Interviewer: How does a nanobody grip exposed strands that mix greasy side chains with polar backbone, bordered by charged loops? That is the problem at this site on a FeoA family protein from Coriobacteriia.

The target is: MSKLSDAATGDVAVISGVEGDARFVGRVTSIGLTVGCEVQVLQNVRKRPVLVYGRDSVIAVDAEDCARIDVQVRS

The starting binder is: QLQLVESGGGLVQAGGSLRLSCTASGSAYFMGWFRQGPGKEREFVASIALDDPSTYYVDSVKGRFTISRDNAKNTLYLQMNSLKSEDTAVYYCAADPASVSSNDFHWGKGTRVTVSS

The two are predicted to dock like this:
């Protein structure tokens, strides 16, 4: 099981889970990161939010949130 | 406020080449190219890392397209070689100016590329 924080720039990842209380899960879901959603990792570099692209939207996800989002990375 | 202006699109025969340019009004953390073909969703094409010259490409363009940038001119380039009809699309420059929220990802207006057989 991988975290979004572990996905590399250029990876395609599918959201498989969100770990946290209901407030956190609700916030992540409201920005479009729902279980089953496929995203392209546009950029994951040190000291910056991770940029993901899916459903014609780009979402910036900070490092703390990325560490609590489960993904399955596909090549 | 970041502004992106694309140019270089046009009509070209299959096997031909085009070079797209995107001039940005300021610096950005992410810069890249996307495209939207007829009846399709917009897709990622290529990006270049801001602080490392690493480049990233969608598989369908690897070996044919080259992304580069000229920091002195705030200009992003996409050199497109060996063009195919499936490369026909509106090509968008995109950028994330790091000083703004996650909702402020910037898109250019696009430049049309048509590849004829």
């Amino acid at each position: 099981m991988s975290k979004l924080s572990d996905a590399a720039t250029g990876d395609v990842a599918v959201i498989s889970g969100v770990e946290g209380d209901a407030r956190f899960v609700g916030r992540v879901t409201s920005i479009g990161l729902t279980v089953g959603c496929e995203v392209q990792v546009l950029q994951n570099v040190r000291k910056r939010p991770v940029l993901v692209y899916g459903r014609d939207s780009v979402i910036a996800v900070d490092a703390e949130d990325c560490a609590r989002i489960d993904v399955q990375v596909r090549s | 406020q970041l502004q992106l202006v694309e140019s270089g699109g046009g009509l070209v025969q299959a096997g031909g080449s085009l070079r797209l340019s995107c001039t940005a009004s300021g610096s950005a953390y992410f810069m890249g190219w996307f495209r939207q073909g007829p009846g399709k969703e917009r897709e990622f094409v290529a990006s270049i890392a801001l602080d490392d010259p690493s480049t990233y490409y969608v598989d369908s363009v690897k070996g044919r397209f080259t992304i580069s940038r000229d920091n002195a001119k705030n200009t992003l380039y996409l050199q497109m070689n060996s063009l195919k009809s499936e490369d026909t699309a509106v090509y968008y420059c995109a950028a994330d100016p790091a000083s703004v929220s996650s909702n402020d990802f910037h898109w250019g207006k696009g430049t049309r590329v048509t590849v004829s057989s």

Designer: Structures and binding changes alike are computed for each variant, not measured. Numbering is sequential along each chain, with no antibody scheme.

At the start, binder F30 in CDR1 lies against target L42, Q43 and L51. The binder's framework brings F34 and F44 onto the same strands, while its R42 makes a backbone hydrogen bond with target Y53 and a salt bridge with target D56. CDR3 reaches target V58 and A60. Each candidate is built on the incumbent, the best design so far.

Interviewer: Is F30N likely to strengthen binding?

Designer: No, it probably weakens it. The phenylalanine covers target L42, Q43 and L51, and with asparagine the binder cannot be placed reliably. A small polar amide is presumably a poor partner for two leucines.

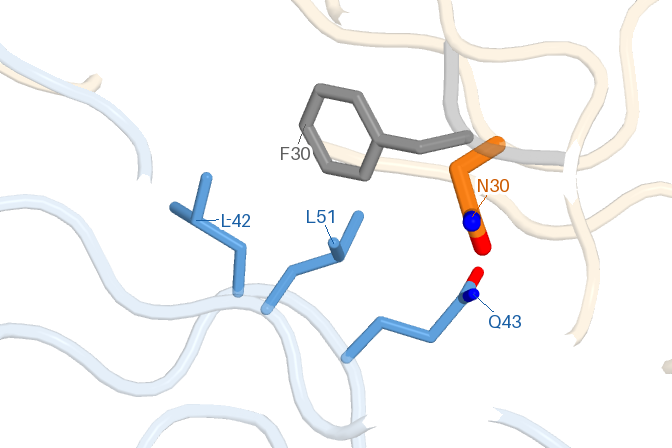
F30N overlaid on the earlier pose, with the old side chain gray, the new one orange, and target L42, Q43 and L51 blue. Throughout, dashed lines are the polar contacts of just the one model drawn; the text goes by what most predictions agree on, which may be fewer bonds.

Interviewer: Is D51I with Y56R an upgrade?

Designer: No, a large predicted downgrade. Binder D51 in CDR2 only grazes target R48, and Y56, just beyond that loop, rests on target T9. The candidate has no dependable pose, so I cannot tell which swap does the harm.

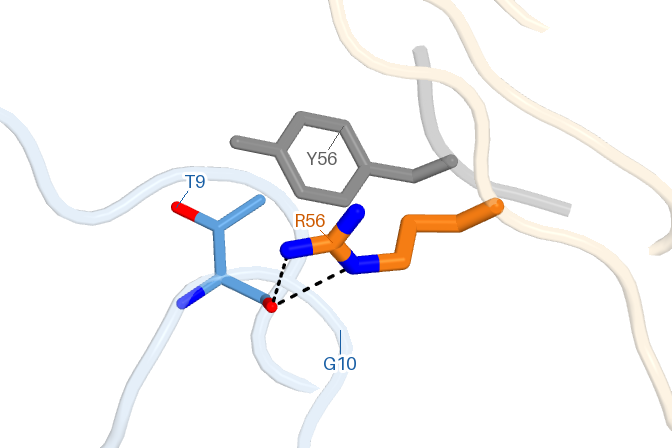
Y56R beside target T9 and G10.

Interviewer: Is the interaction likely to be reinforced by L50W and Y56T?

Designer: No, likely undermined. Binder L50 has no lasting target contact, while Y56 gives up the ring that meets target T9. No trustworthy arrangement emerges, and either the added bulk or the lost ring could be responsible.

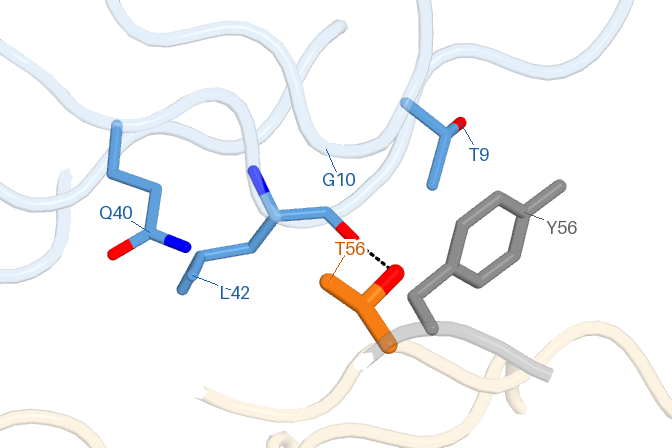
Y56T with target T9, G10, Q40 and L42.

Interviewer: Would the D96I variant be preferred over the incumbent?

Designer: Yes, it is predicted to bind better and becomes the incumbent. At the base of CDR3, aspartate brushes target L51, and isoleucine brushes both L51 and V58. Removing a charge beside these nonpolar residues may help the surfaces settle together. Elsewhere, binder Y56 gains a hydrogen bond to target Q40 and contact with L42, and binder W107 meets target D56, although binder F34 leaves target L42.

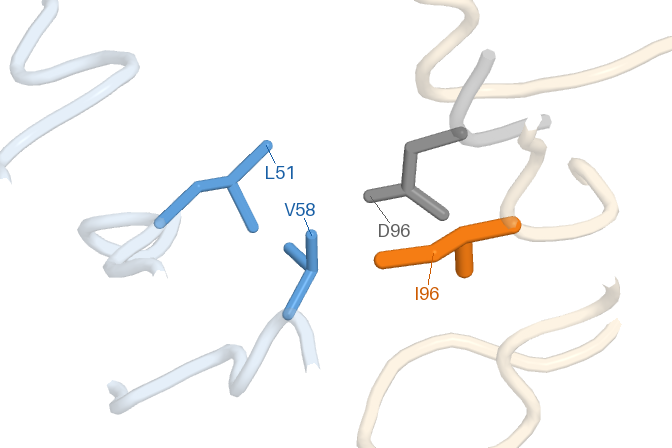
D96I near target L51 and V58.

Interviewer: Are D51L and F105I likely to strengthen binding?

Designer: No, they probably weaken it greatly. In the incumbent, binder D51 forms a salt bridge with target R48, and F105 in CDR3 leans on target V58. The candidate's placement is too uncertain to show what either replacement does.

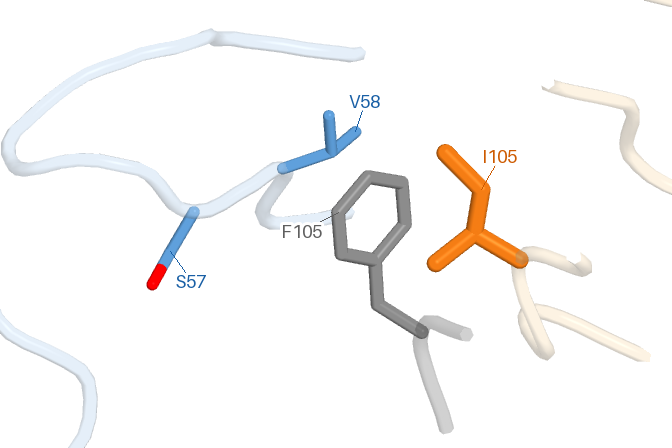
F105I beside target S57 and V58.

Interviewer: Is Y29E with S102Y an upgrade?

Designer: No, a downgrade in the prediction. Binder position 29 trades contact with target L51 for a salt bridge to R48. Binder Y102 covers target P49 and A60, where serine only skims A60. Against those gains, binder Y56 loses target L42 and binder W107 loses target D56.

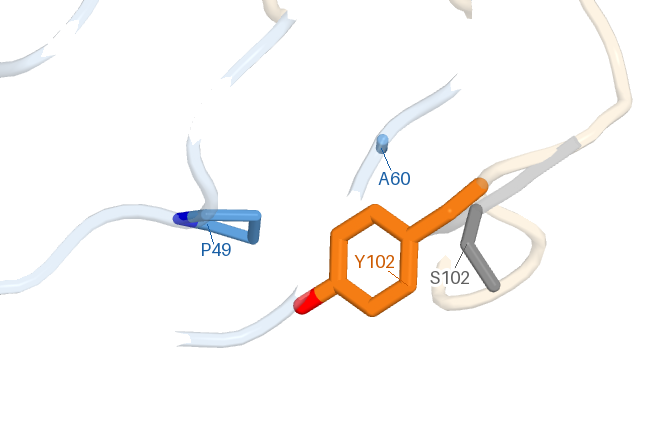
S102Y with target P49 and A60.

Interviewer: Are A49Y and N103S likely to reinforce the interaction?

Designer: No, they likely undermine it. Binder A49 hardly reaches target Q43, whereas tyrosine presses against Q43, R48 and L51, and binder D52 now pairs with target R48. Binder position 103 has no stable contact either way. The new ring may displace its neighbours, since binder Y29 loses target L51, and binder F44 and Y56 lose their interactions with target Q40.

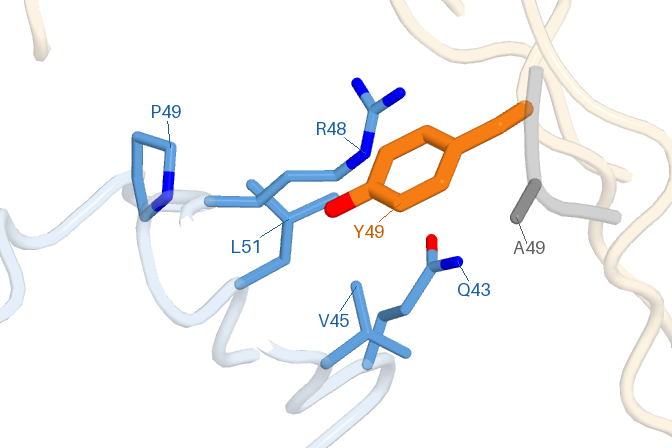
A49Y among target Q43, R48 and L51.

Interviewer: Would N103M be preferred over the incumbent?

Designer: No, the incumbent is expected to bind better. Methionine reaches target A60 from a previously idle CDR3 position. However, binder Y56 loses its hydrogen bond to target Q40 and its contact with L42, and binder W107 leaves target D56. The extra reach seems to cost the fit elsewhere.

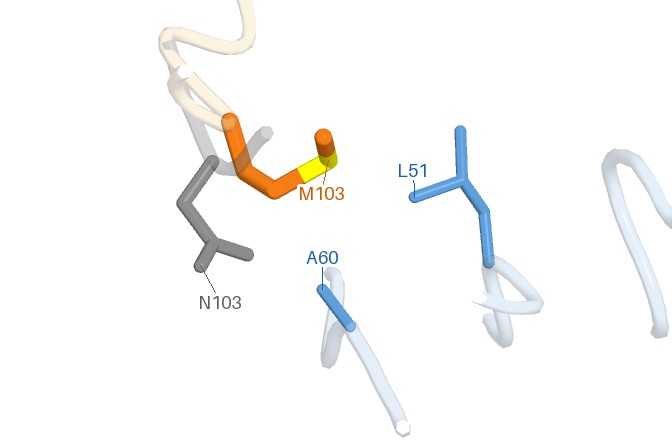
N103M near target L51 and A60, with the old binder overlaid on the new pose.

Interviewer: Is D51W with N103L likely to strengthen binding?

Designer: No, it probably weakens it. Tryptophan lies against target R48 in place of the salt bridge, and leucine adds contact with target A60. Binder Y56 loses target G10, Q40 and L42, which resembles the N103M result, though either swap could contribute.

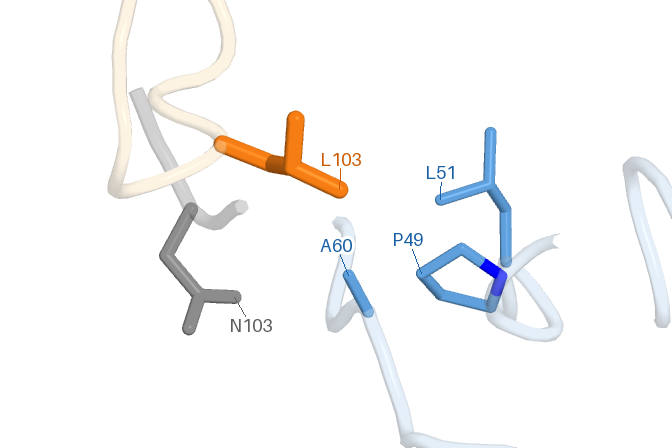
N103L near target P49, L51 and A60, with the old binder overlaid on the new pose.

Interviewer: Is Y29F with S47Y an upgrade?

Designer: No, a steep predicted downgrade. Binder Y29, which rests on target L51, loses only a hydroxyl. Binder S47, just before CDR2 and barely within reach of target L42, grows a whole ring. Crowding is plausible, but there is no reliable pose to confirm it.

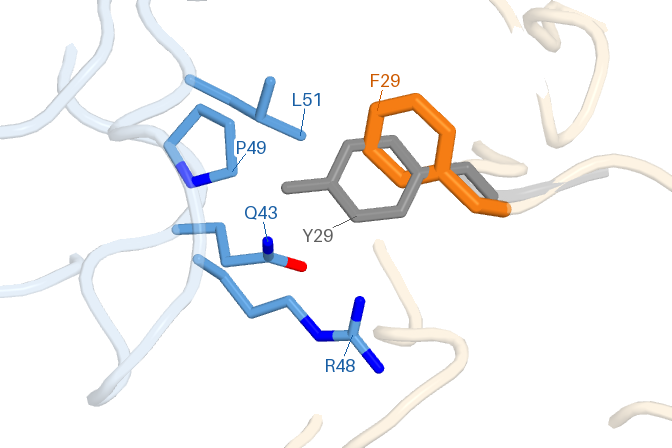
Y29F overlaid on the earlier pose, with target Q43, R48, P49 and L51.

Interviewer: Is the interaction likely to be reinforced by Y56H and N103F?

Designer: No, likely undermined. Histidine keeps target T9 and G10 and hydrogen bonds to the T9 backbone, but lacks tyrosine's contacts with Q40 and L42. Phenylalanine newly covers target P49, L51 and A60, while binder W107 loses target D56. That added coverage apparently falls short of the losses.

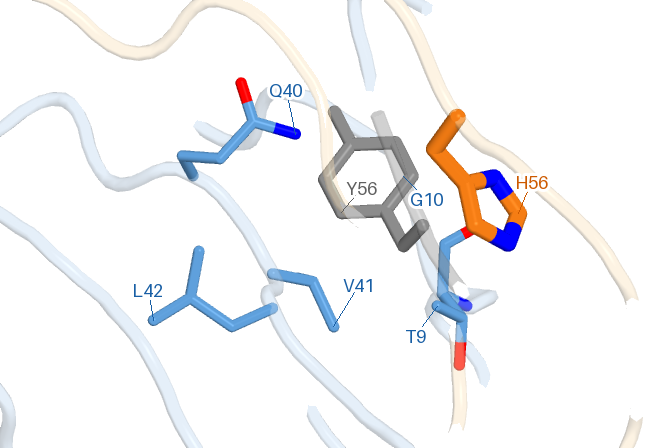
Y56H with target T9, G10, Q40 and L42.

Interviewer: Would Y29E alone be preferred over the incumbent?

Designer: No, the prediction favors the incumbent. Glutamate again exchanges target L51 for a salt bridge with R48, and binder Y56 and W107 again lose target L42 and D56, respectively. Those losses therefore do not need S102Y, and an attractive charge pair does not guarantee a better interface.

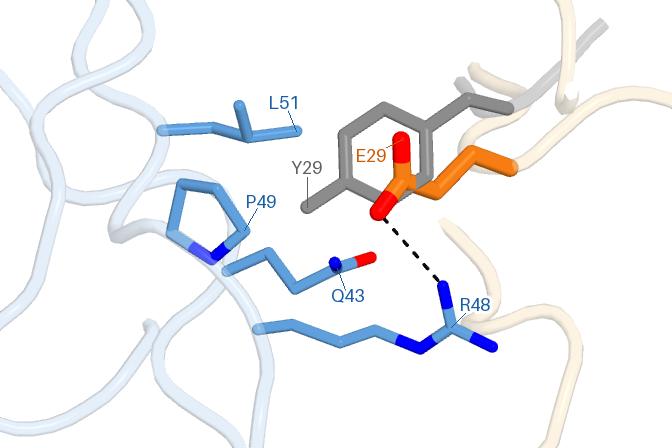
Y29E among target Q43, R48, P49 and L51.

Interviewer: Are V100R and F105D likely to strengthen binding?

Designer: Yes, likely, and both carry forward. Binder V100 has no regular partner, but arginine lies along target P49 and forms a salt bridge with D62. At binder position 105, a ring against target V58 gives way to an aspartate that touches S57 and hydrogen bonds to the V58 backbone. Either polar interaction could explain the gain, which comes even though binder W107 leaves target D56.

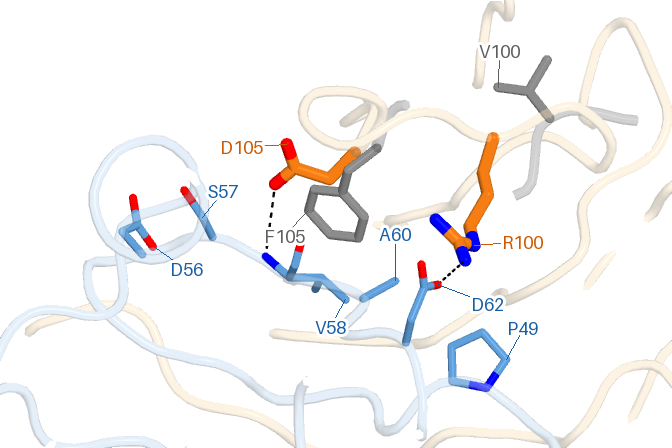
F105D and V100R with target P49, S57, V58 and D62.

Interviewer: Is S99L with S102G an upgrade?

Designer: Yes, a predicted upgrade, and the new incumbent. Neither serine holds the target steadily. Leucine settles against target R48, P49 and L51, and glycine makes a backbone-to-backbone hydrogen bond with target A60. Glycine's flexibility may let CDR3 approach the strand, though the swaps' effects cannot be separated. Binder Y29 also moves from target L51 to a hydrogen bond with Q43.

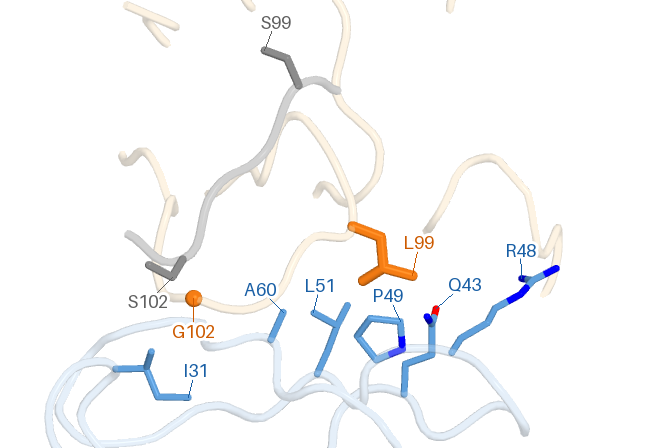
S99L and S102G with target R48, P49, L51 and A60, the old binder overlaid on the new pose.

Interviewer: Is P53G likely to reinforce the interaction?

Designer: No, it likely undermines it. Neither residue engages the target, and binder S101 even gains a hydrogen bond to the backbone of target A60, so the contacts do not explain this. Proline may help hold CDR2 in shape.

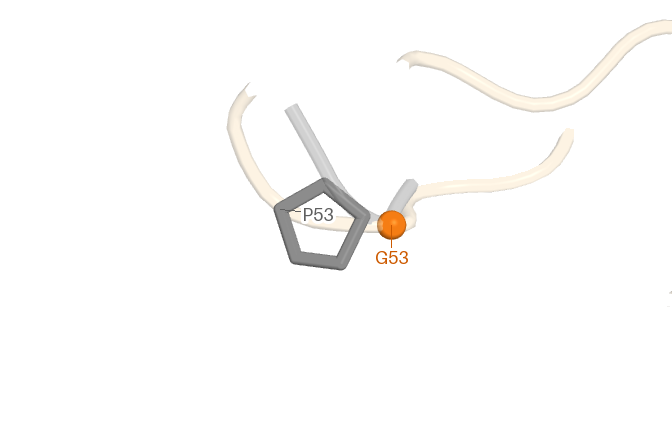
P53G, with no target residue close enough to be drawn.

Interviewer: Would A49Y with D104K be preferred over the incumbent?

Designer: No, the incumbent is predicted to bind better. Tyrosine turns a glancing contact with target Q43 into packing against Q43 and L51, plus a hydrogen bond to the L42 backbone. Binder position 104 stays unengaged. Meanwhile, binder Y56 loses target G10 and L42, and binder G102 loses its bond to target A60. Both candidates containing A49Y gain locally and lose farther away.

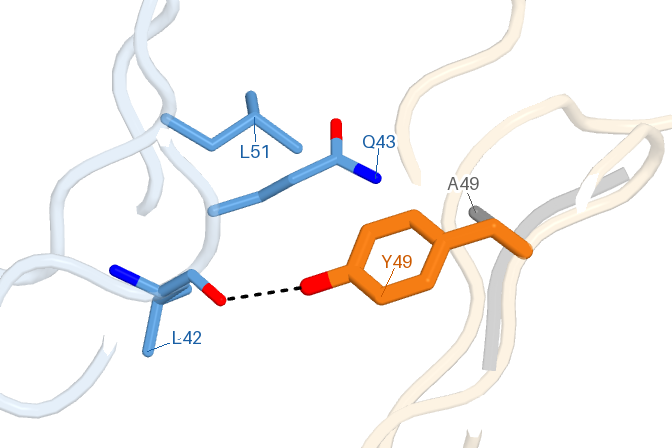
A49Y beside target L42, Q43 and L51.

Interviewer: Is D51K likely to strengthen binding?

Designer: No, it is probably neutral, so the incumbent stays. The salt bridge to target R48 dwindles to a faint touch, while binder R42 gains packing against target D56. Since even charge reversal is tolerated, losing that bridge is unlikely by itself to explain the earlier setbacks involving binder D51.

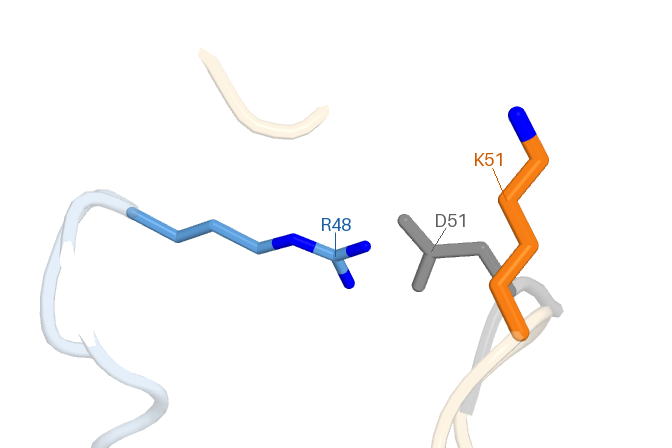
D51K beside target R48.

Interviewer: Is Y56N with D105G an upgrade?

Designer: No, a modelled downgrade. Asparagine keeps target T9 but gives up G10, Q40 and L42. Glycine loses target S57 and the hydrogen bond to the V58 backbone. Binder W107 replaces F30 against target V58, and binder Y29 gains a hydrogen bond to target R48, apparently without making up the difference.

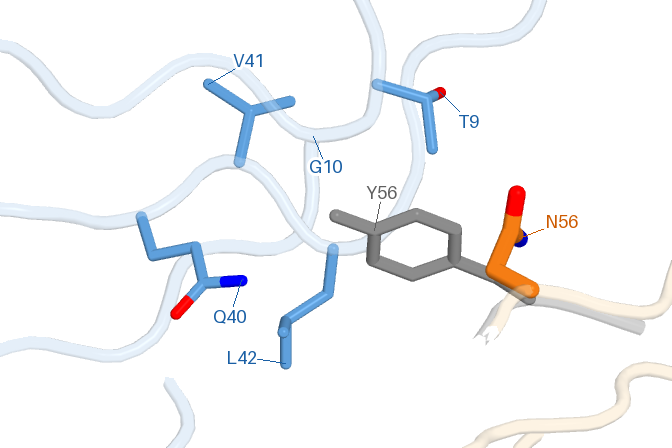
Y56N with target T9, G10, Q40 and L42.

Interviewer: Is the interaction likely to be reinforced by Y56H and I96P?

Designer: No, likely undermined severely. Histidine retains only target T9. Proline keeps target V58 and adds L51, but the binder shifts. Its F30 moves from target V58 to Q43, its Y29 loses the bond to target Q43, and its L99 leaves target R48. Proline may distort the base of CDR3, though the lost tyrosine could matter too.

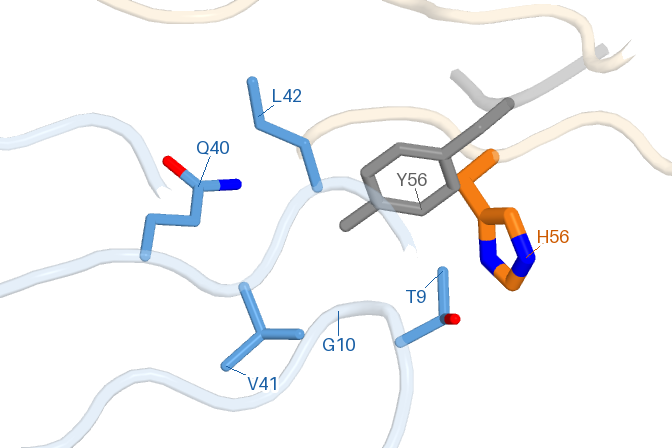
Y56H near target T9, G10, Q40 and L42.

Interviewer: Which design comes out best overall?

Designer: The one carrying D96I, S99L, V100R, S102G and F105D, all in CDR3. It is predicted to bind far better than the start, with a confidently modelled interface.

Its sequence is: QLQLVESGGGLVQAGGSLRLSCTASGSAYFMGWFRQGPGKEREFVASIALDDPSTYYVDSVKGRFTISRDNAKNTLYLQMNSLKSEDTAVYYCAAIPALRSGNDDHWGKGTRVTVSS

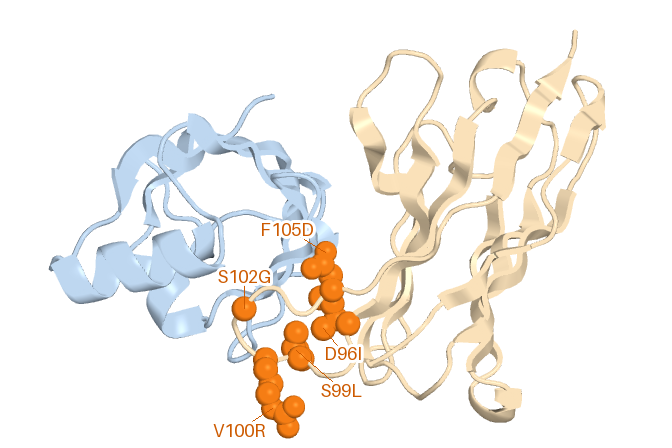
The final complex, with the target pale blue, the binder pale orange and the side chains that differ from the start as orange spheres.

Interviewer: What does this target want from a binder?

Designer: The predictions favor nonpolar cover over the strands, secured by hydrogen bonds to their backbone. The binder's aromatic F30, F34, F44 and W107 cover target L42, L51, Y53 and V58. Its aliphatic I96 meets target V58, and its L99 meets target R48, P49 and L51. Tyrosine suits binder position 29, where it bonds to target Q43, and position 56, where it spans target T9, G10, Q40 and L42. Every candidate replacing Y56 fares worse, although each also carries another swap.

Along the target backbone, the favored binder residues are glycine at 102 and aspartate at 105, with R42 also pairing with target D56. Binder R100 arrives in a favorable pair, but its bridge to target D62 is not among the final contacts, and the bridge from binder D51 appears dispensable.

The predictions argue against asparagine at binder position 30, glutamate at 29 and glycine at 53. They also discourage bulky nonpolar residues at 103 and, less certainly, tyrosine at 49, where new contacts repeatedly come with the loss of those made by binder Y56.